Designing a minibinder against a Paenibacillus AMP-binding protein

The target is an AMP-binding protein from Paenibacillus.

Target sequence: TPEATAVVYEDKQLSYGELNEQANRLACTLREGGIGGESIVGILADRSVDLLVGVMAVWKAGGAYVPLDPEYPSERIRFMLEDSGATVLLTQTHLQDQAQAWLAEDSALQSVRCLCLDDEKSYTGDGANGPDV

Starting binder: SETLSLYNMLLTVPDEDSGELKVYDVAAAYSKENKSAFVTQAVDENGDPVSRKQMEKLEKAAVEVLSQ

Predicted structure:
Amino acid sequence: TPEATAVVYEDKQLSYGELNEQANRLACTLREGGIGGESIVGILADRSVDLLVGVMAVWKAGGAYVPLDPEYPSERIRFMLEDSGATVLLTQTHLQDQAQAWLAEDSALQSVRCLCLDDEKSYTGDGANGPDV
Amino acid sequence: SETLSLYNMLLTVPDEDSGELKVYDVAAAYSKENKSAFVTQAVDENGDPVSRKQMEKLEKAAVEVLSQ
């Protein structure tokens, strides 16, 4: 019987409670910014704890996400953002200047708001309870 | 109590439509307690994005590999 074959590398092991608390806080920020059902959030981030927290937060806010590999050509990232209808882009501070330039230069994307997963300002909500969905 | 482990994986699985084996570069979070995984990001052999539905199939494959 064919089975999945894999090359596997464990990167980190993390407390779910800590991840859940961070994701709740980010989810509240997303909801305050208008994310909810039907909303699409782009996530442009390296594979990291940040990416995981971002995914969890979008789900908790009631939205859906589109992963955007930072190694994609810029034109592909912009197309995926346009095609998805994303209204928010979650990224990381080391990618922020580039992402902001893309958003500012593309008329279809100028209304997309950018937040950084590794910026404490993105985590203003209640960590114990996520937003109501 | 529950922990999540982050994995980078290269998964070779049959494509359900074509039957061909394809390689996917996958980032996944795995819970040993729940025997569950979710794929946060995946690309195919060409570096192209995969659909949410395909990510869900990769999640099942990841559980199969990681739960052994």

Every structure and every shift in binding described here comes from computation, and none has been measured.

1. The first mutant, A27I, underperforms the starting design in silico by a wide margin. Binder A27 sits in the second strand, with its methyl group against target R47. With isoleucine there, the binder cannot be placed reliably on the target, so there are no new contacts to inspect. A plausible inference is that the larger, branched side chain does not fit. The starting design remains the parent, the best design so far and the one on which the next change is made.

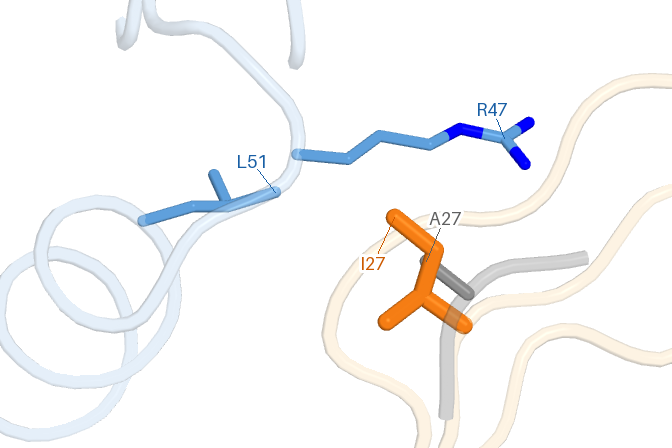
Binder change A27I, with the old side chain in gray, the new one in orange, and target R47 and L51 in blue. Only one of the repeated predictions is pictured each time, with dashes for its possible hydrogen bonds; the text goes by what most predictions agree on, which may be fewer bonds.

2. L6N is expected to reduce affinity sharply. Binder L6, in the first strand, makes backbone hydrogen bonds with target D11 and K12, while its side chain rests among target L14, V49 and L52. The mutant yields no trustworthy model of the complex. Asparagine is close to leucine in size, but its amide needs hydrogen-bond partners that these nonpolar side chains cannot supply, which probably explains the loss. L6 stays.

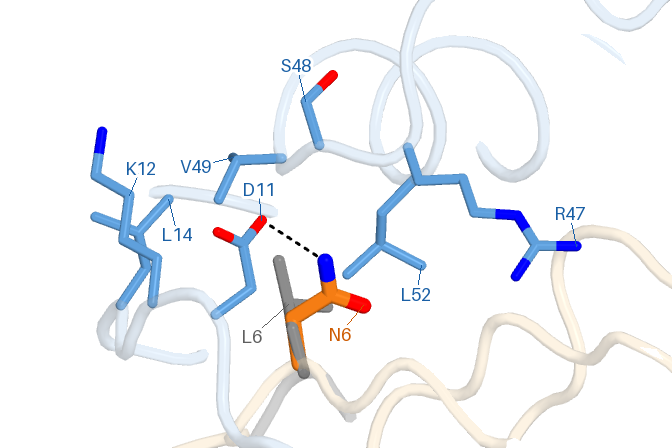
L6N on the binder, shown with target D11, K12, L14, V49 and L52.

3. V26Q also falls far below the parent in silico. Binder V26, in the second strand, only grazes target R47, and the glutamine mutant has no dependable docked position. So slight a contact does not explain so large an effect. Valine favors strand structure, so the change may disturb the binder's own fold. It is discarded.

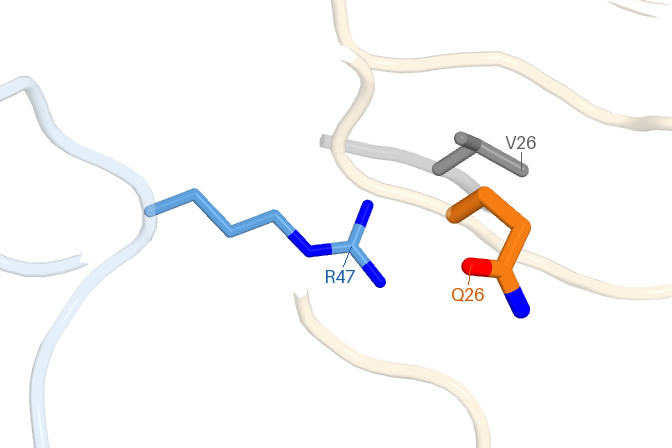
V26Q on the binder, beside target R47.

4. P49W leaves predicted affinity about where it was. Binder P49 lies in a loop and touches target Y72 and M80; tryptophan keeps only the M80 contact. Elsewhere, binder L6 and L10 gain backbone hydrogen bonds with target E10 and T5, respectively, while binder L4 loses touch with target Y16. These gains and losses may offset one another, and the parent keeps its proline.

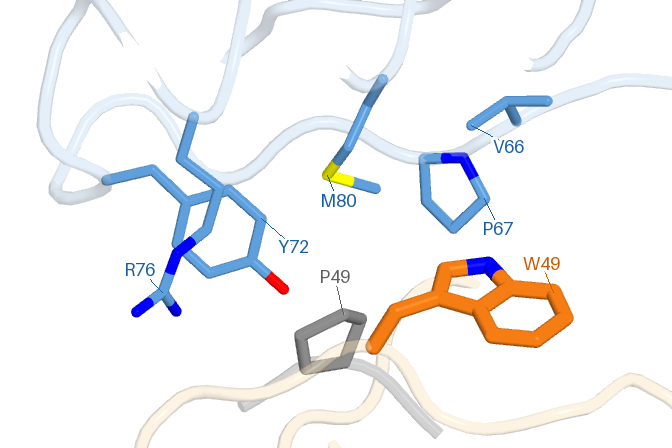
P49W on the binder, with target P67, Y72, R76 and M80.

5. The double mutant N8D+T40F outperforms the parent in silico. In the first strand, binder N8 hydrogen-bonds to target R47, and aspartate turns this into a salt bridge, pairing opposite charges. D8 also lies against target Y9, and its backbone hydrogen bond moves from Y9 to target V7. In the third strand, binder T40 touches target L51 and V55. Phenylalanine reaches target L52 as well, covering more of this nonpolar helix face, although binder positions 39 and 40 lose their backbone hydrogen bonds to target Y65. Both changes make chemical sense, but neither is tested alone, so the credit belongs to the pair. This mutant becomes the parent.

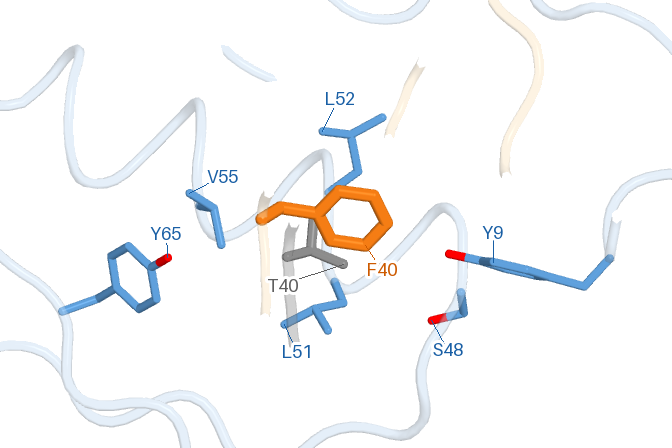
T40F on the binder, with target L51, L52, V55 and Y65.

6. With A27V, expected affinity drops steeply. Binder A27 still lies against target R47 in the new parent, and valine leaves the complex without a reliable arrangement. Like isoleucine, valine branches right next to the backbone. That even this smaller residue fares so badly suggests there is very little room here. Alanine is retained.

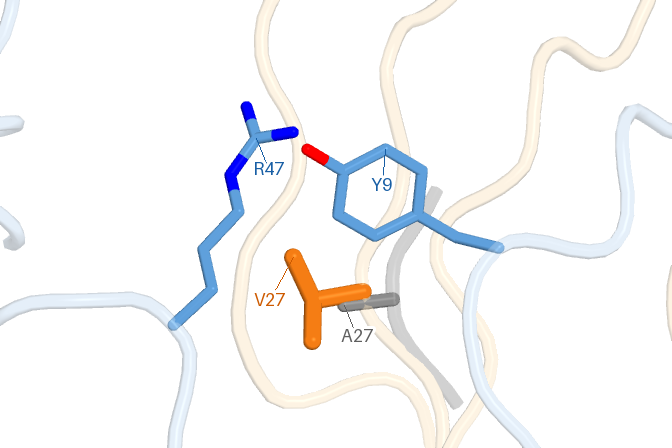
A27V on the binder, with target Y9 and R47.

7. L66W underperforms the parent in silico. Binder L66, near the end of the helix, just brushes target A6. Tryptophan finds no lasting contact with the target, though binder L4 picks up target L19 elsewhere. The large ring apparently has no surface to settle on, but the contacts give no clear cause for the decline. The change is dropped.

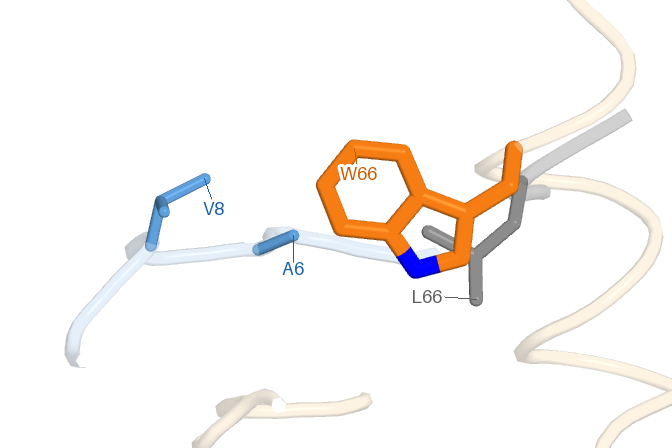
L66W on the binder, with target A6 and V8.

8. L6F+A61F is expected to reduce affinity. In this parent, binder L6 makes a backbone hydrogen bond with target Y9 and nestles against target Y9, E10, L14 and V49. Phenylalanine trades these for a backbone bond with target K12 and a contact with target S48, and binder D8 stops leaning on Y9. In the binder's helix, position 61 shifts from target P2 to A4. The rigid ring at position 6 may fit poorly where leucine sits, though A61F could share the blame. Neither change is kept.

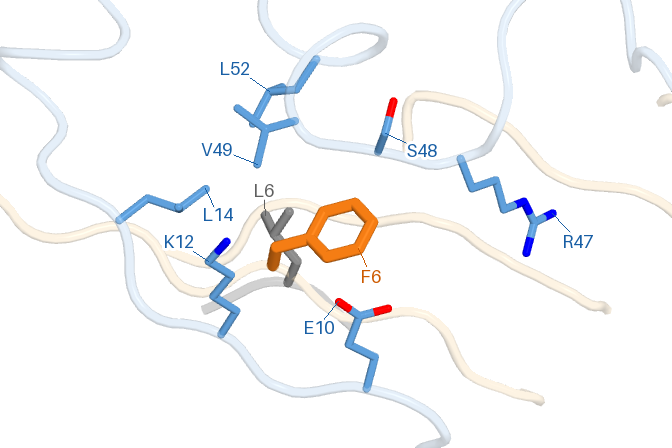
L6F on the binder, with target E10, K12, L14, S48 and V49.

9. The mutant M9Q underperforms in silico. Binder M9, in the first strand, rests against target A6. Glutamine gives up that contact for a hydrogen bond to the backbone of target T5, and the backbone of binder V26 gains one to target R47. New hydrogen bonds replace bonds to water and often bring little net benefit, so here they may not repay the lost nonpolar contact. M9 stays.

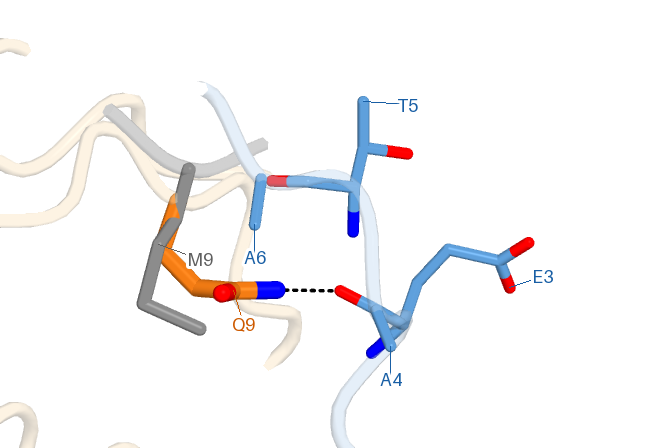
M9Q on the binder, with target E3, A4, T5 and A6.

10. L4I+E64Y performs on a par with the parent in silico. At binder position 4, early in the first strand, isoleucine preserves the backbone hydrogen bond with target L14 and the contact with target Y16, and adds target L19. In the helix, binder E64 touches target P2, whereas tyrosine touches target T1. Both changes may be tolerated, or their effects may cancel. The parent is unchanged.

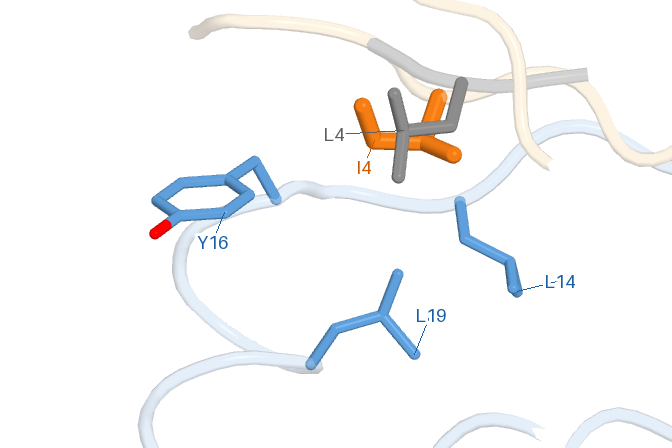
L4I on the binder, with target L14, Y16 and L19.

11. A large loss of affinity is predicted for L6M+M9H. Methionine at binder position 6 still touches target Y9 and V49 and reaches L52, but it loses target E10 and L14 and the backbone hydrogen bond with Y9. Histidine at binder position 9 meets target A6, as methionine does. The contacts suggest that position 6 anchors the strand less well, yet M9Q shows that position 9 is sensitive too, so the cause cannot be assigned. Both changes are set aside.

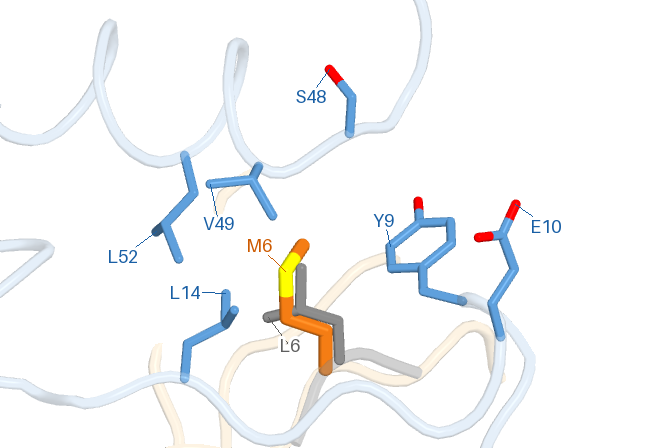
L6M on the binder, with target Y9, E10, L14, V49 and L52.

12. S5T is expected to enhance affinity. Binder S5, in the first strand, makes only glancing contact with target Q13, while threonine sits against both Q13 and target E10. Threonine keeps the hydroxyl, adds a methyl group and favors strand geometry, so it may both fill space and steady the strand. The gain comes even though binder Q41 no longer rests on target R47. S5T joins N8D+T40F in the parent.

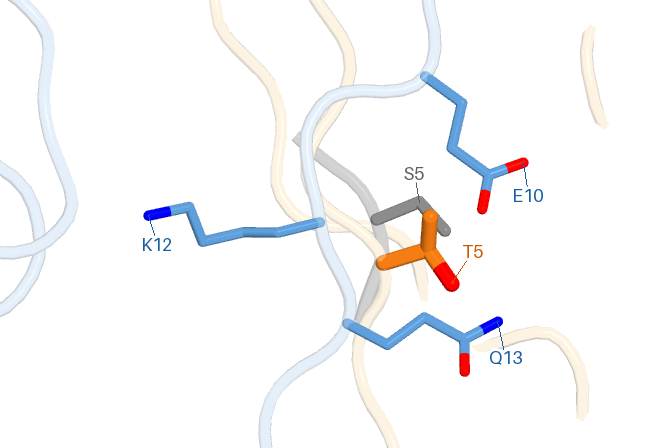
S5T on the binder, with target E10, K12 and Q13.

13. A27S underperforms the new parent in silico. Where binder A27 presses its methyl group against target R47, serine offers a hydrogen bond to the same residue. The penalty is milder than with valine or isoleucine, consistent with a tight site where even an added hydroxyl is costly to accommodate and to strip of water. The parent keeps A27.

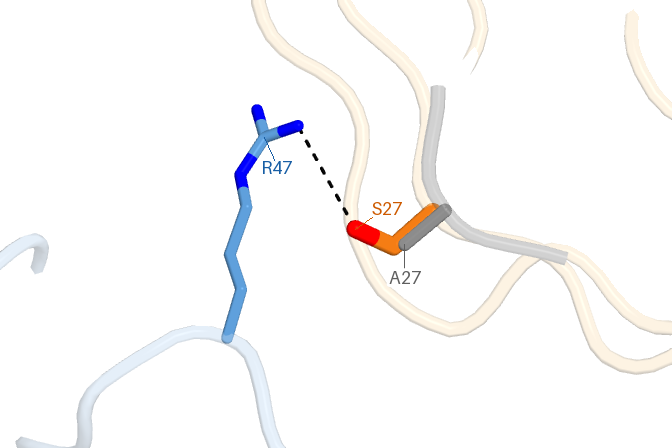
A27S on the binder, next to target R47.

14. For L4Q, the expectation is reduced affinity. Glutamine retains the backbone hydrogen bond of binder L4 with target L14 and its contact with target Y16. It also reaches target L19, and binder L11 gains a contact with target A6. The contacts alone therefore do not explain the result. Since isoleucine appears tolerated here, the likely problem is a polar amide against largely nonpolar neighbors. The change is not kept.

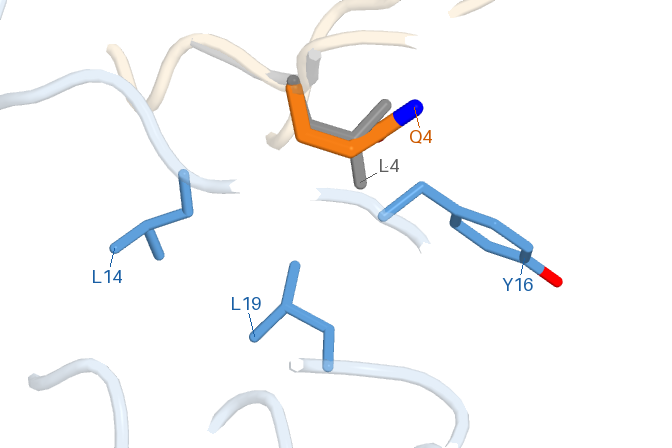
L4Q on the binder, with target L14, Y16 and L19.

15. A27I, now made on the parent carrying S5T+N8D+T40F, again underperforms severely in silico. Binder A27 abuts target R47 as before, and the isoleucine mutant gives no credible bound structure. The changes accumulated elsewhere do not seem to have opened any space at this position, and alanine remains.

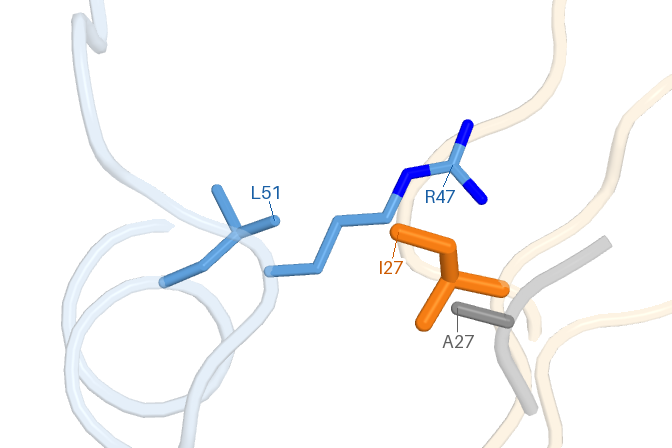
A27I on the binder, shown with target R47 and L51.

16. D48E makes no appreciable difference to predicted affinity. Binder D48, in a loop, forms a salt bridge with target R76, and glutamate forms the same bridge. The charge is conserved, and the loop and the long arginine side chain can presumably absorb the extra methylene group. The parent retains D48.

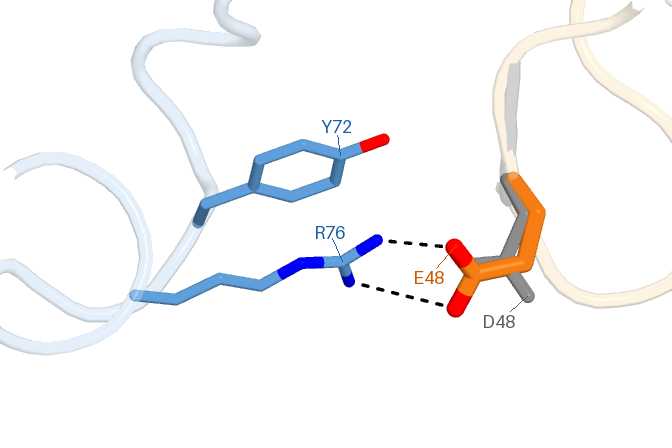
D48E on the binder, with target Y72 and R76.

17. T12L+F38Y is expected to reduce affinity greatly. In the first strand, leucine keeps the backbone hydrogen bond between binder position 12 and target T5, and now lies against that residue too. In the third strand, tyrosine touches target L52 and V55 just as binder F38 does. Nothing in these contacts accounts for the drop. Burying a hydroxyl against nonpolar side chains is one possible cost, and losing a strand-favoring threonine is another. Neither change goes forward.

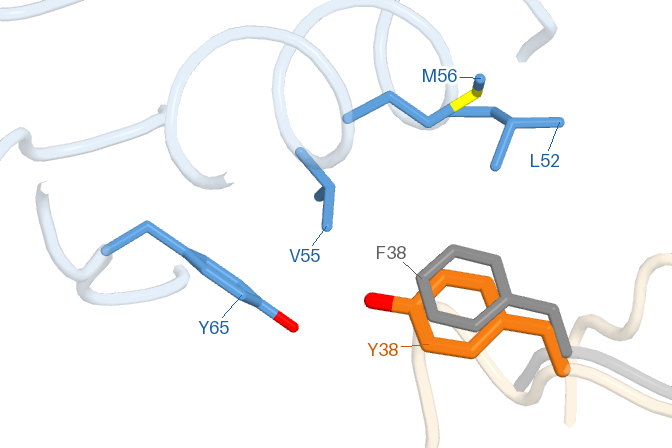
F38Y on the binder, with target L52, V55, M56 and Y65.

18. P49F outperforms the parent in silico. Binder P49 now only skims target P67, Y72 and R76, whereas phenylalanine settles against the target loop at P67, L68 and D69. Elsewhere, binder L11, V13 and Q41 gain contacts with target A6, A4 and R47, respectively, while binder G47 loses a backbone hydrogen bond to target Y72. Tryptophan brings no gain at position 49, so the fit of the ring seems to matter more than its bulk, although that mutant has a different parent. P49F is carried forward.

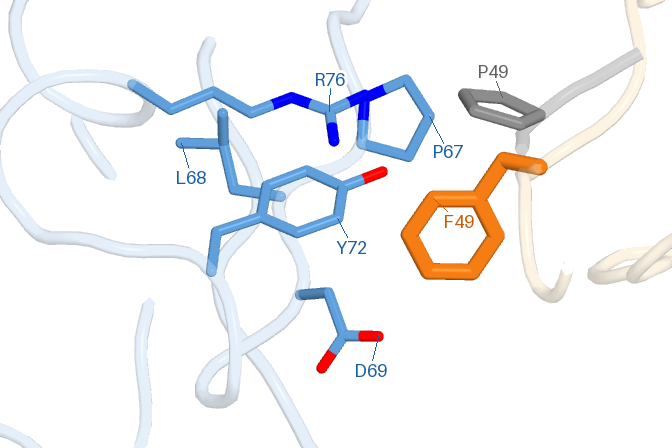
P49F on the binder, with target P67, L68, D69, Y72 and R76.

The best design overall carries S5T+N8D+T40F+P49F. It far outperforms the starting design in silico, and its interface is predicted with confidence.

Final binder: SETLTLYDMLLTVPDEDSGELKVYDVAAAYSKENKSAFVFQAVDENGDFVSRKQMEKLEKAAVEVLSQ

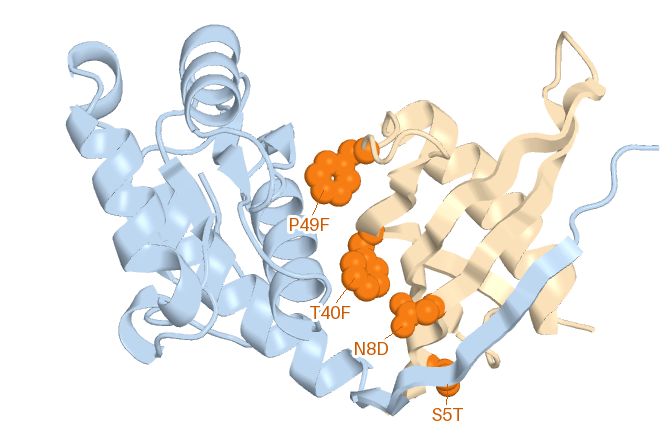
The whole final complex, with the target in pale blue, the binder in pale orange, and the side chains that differ from the start as orange spheres.

The predictions favor a binder whose first strand pairs with the target's backbone, using binder positions 4, 6, 8, 10 and 12 along the stretch from target T5 to L14. On that strand they favor a nonpolar side chain at position 4 against target Y16, threonine at 5 beside target E10 and Q13, leucine at 6 against target L14, and methionine over glutamine at 9. Around target R47, the best design places aspartates at binder positions 8 and 25 and a small alanine at 27. Phenylalanines at binder positions 38 and 40 cover the nonpolar helix face formed by target L51, L52, V55 and W59, with the caveat that D8 and F40 are supported only as a pair. Another phenylalanine, at binder position 49, suits the target loop from P67 to D69, while either acidic residue serves at binder position 48.

The predictions argue most clearly against enlarging binder A27, putting polar amides in place of binder L4, L6, M9 or V26, and adding tryptophan at binder position 66. Phenylalanine or methionine at binder position 6 and tyrosine at 38 are also suspect, though each is seen only alongside another change. In these models, the target favors nonpolar side chains that fit its surface closely and acidic partners for its R47, and an extra contact or hydrogen bond does not by itself make a better design.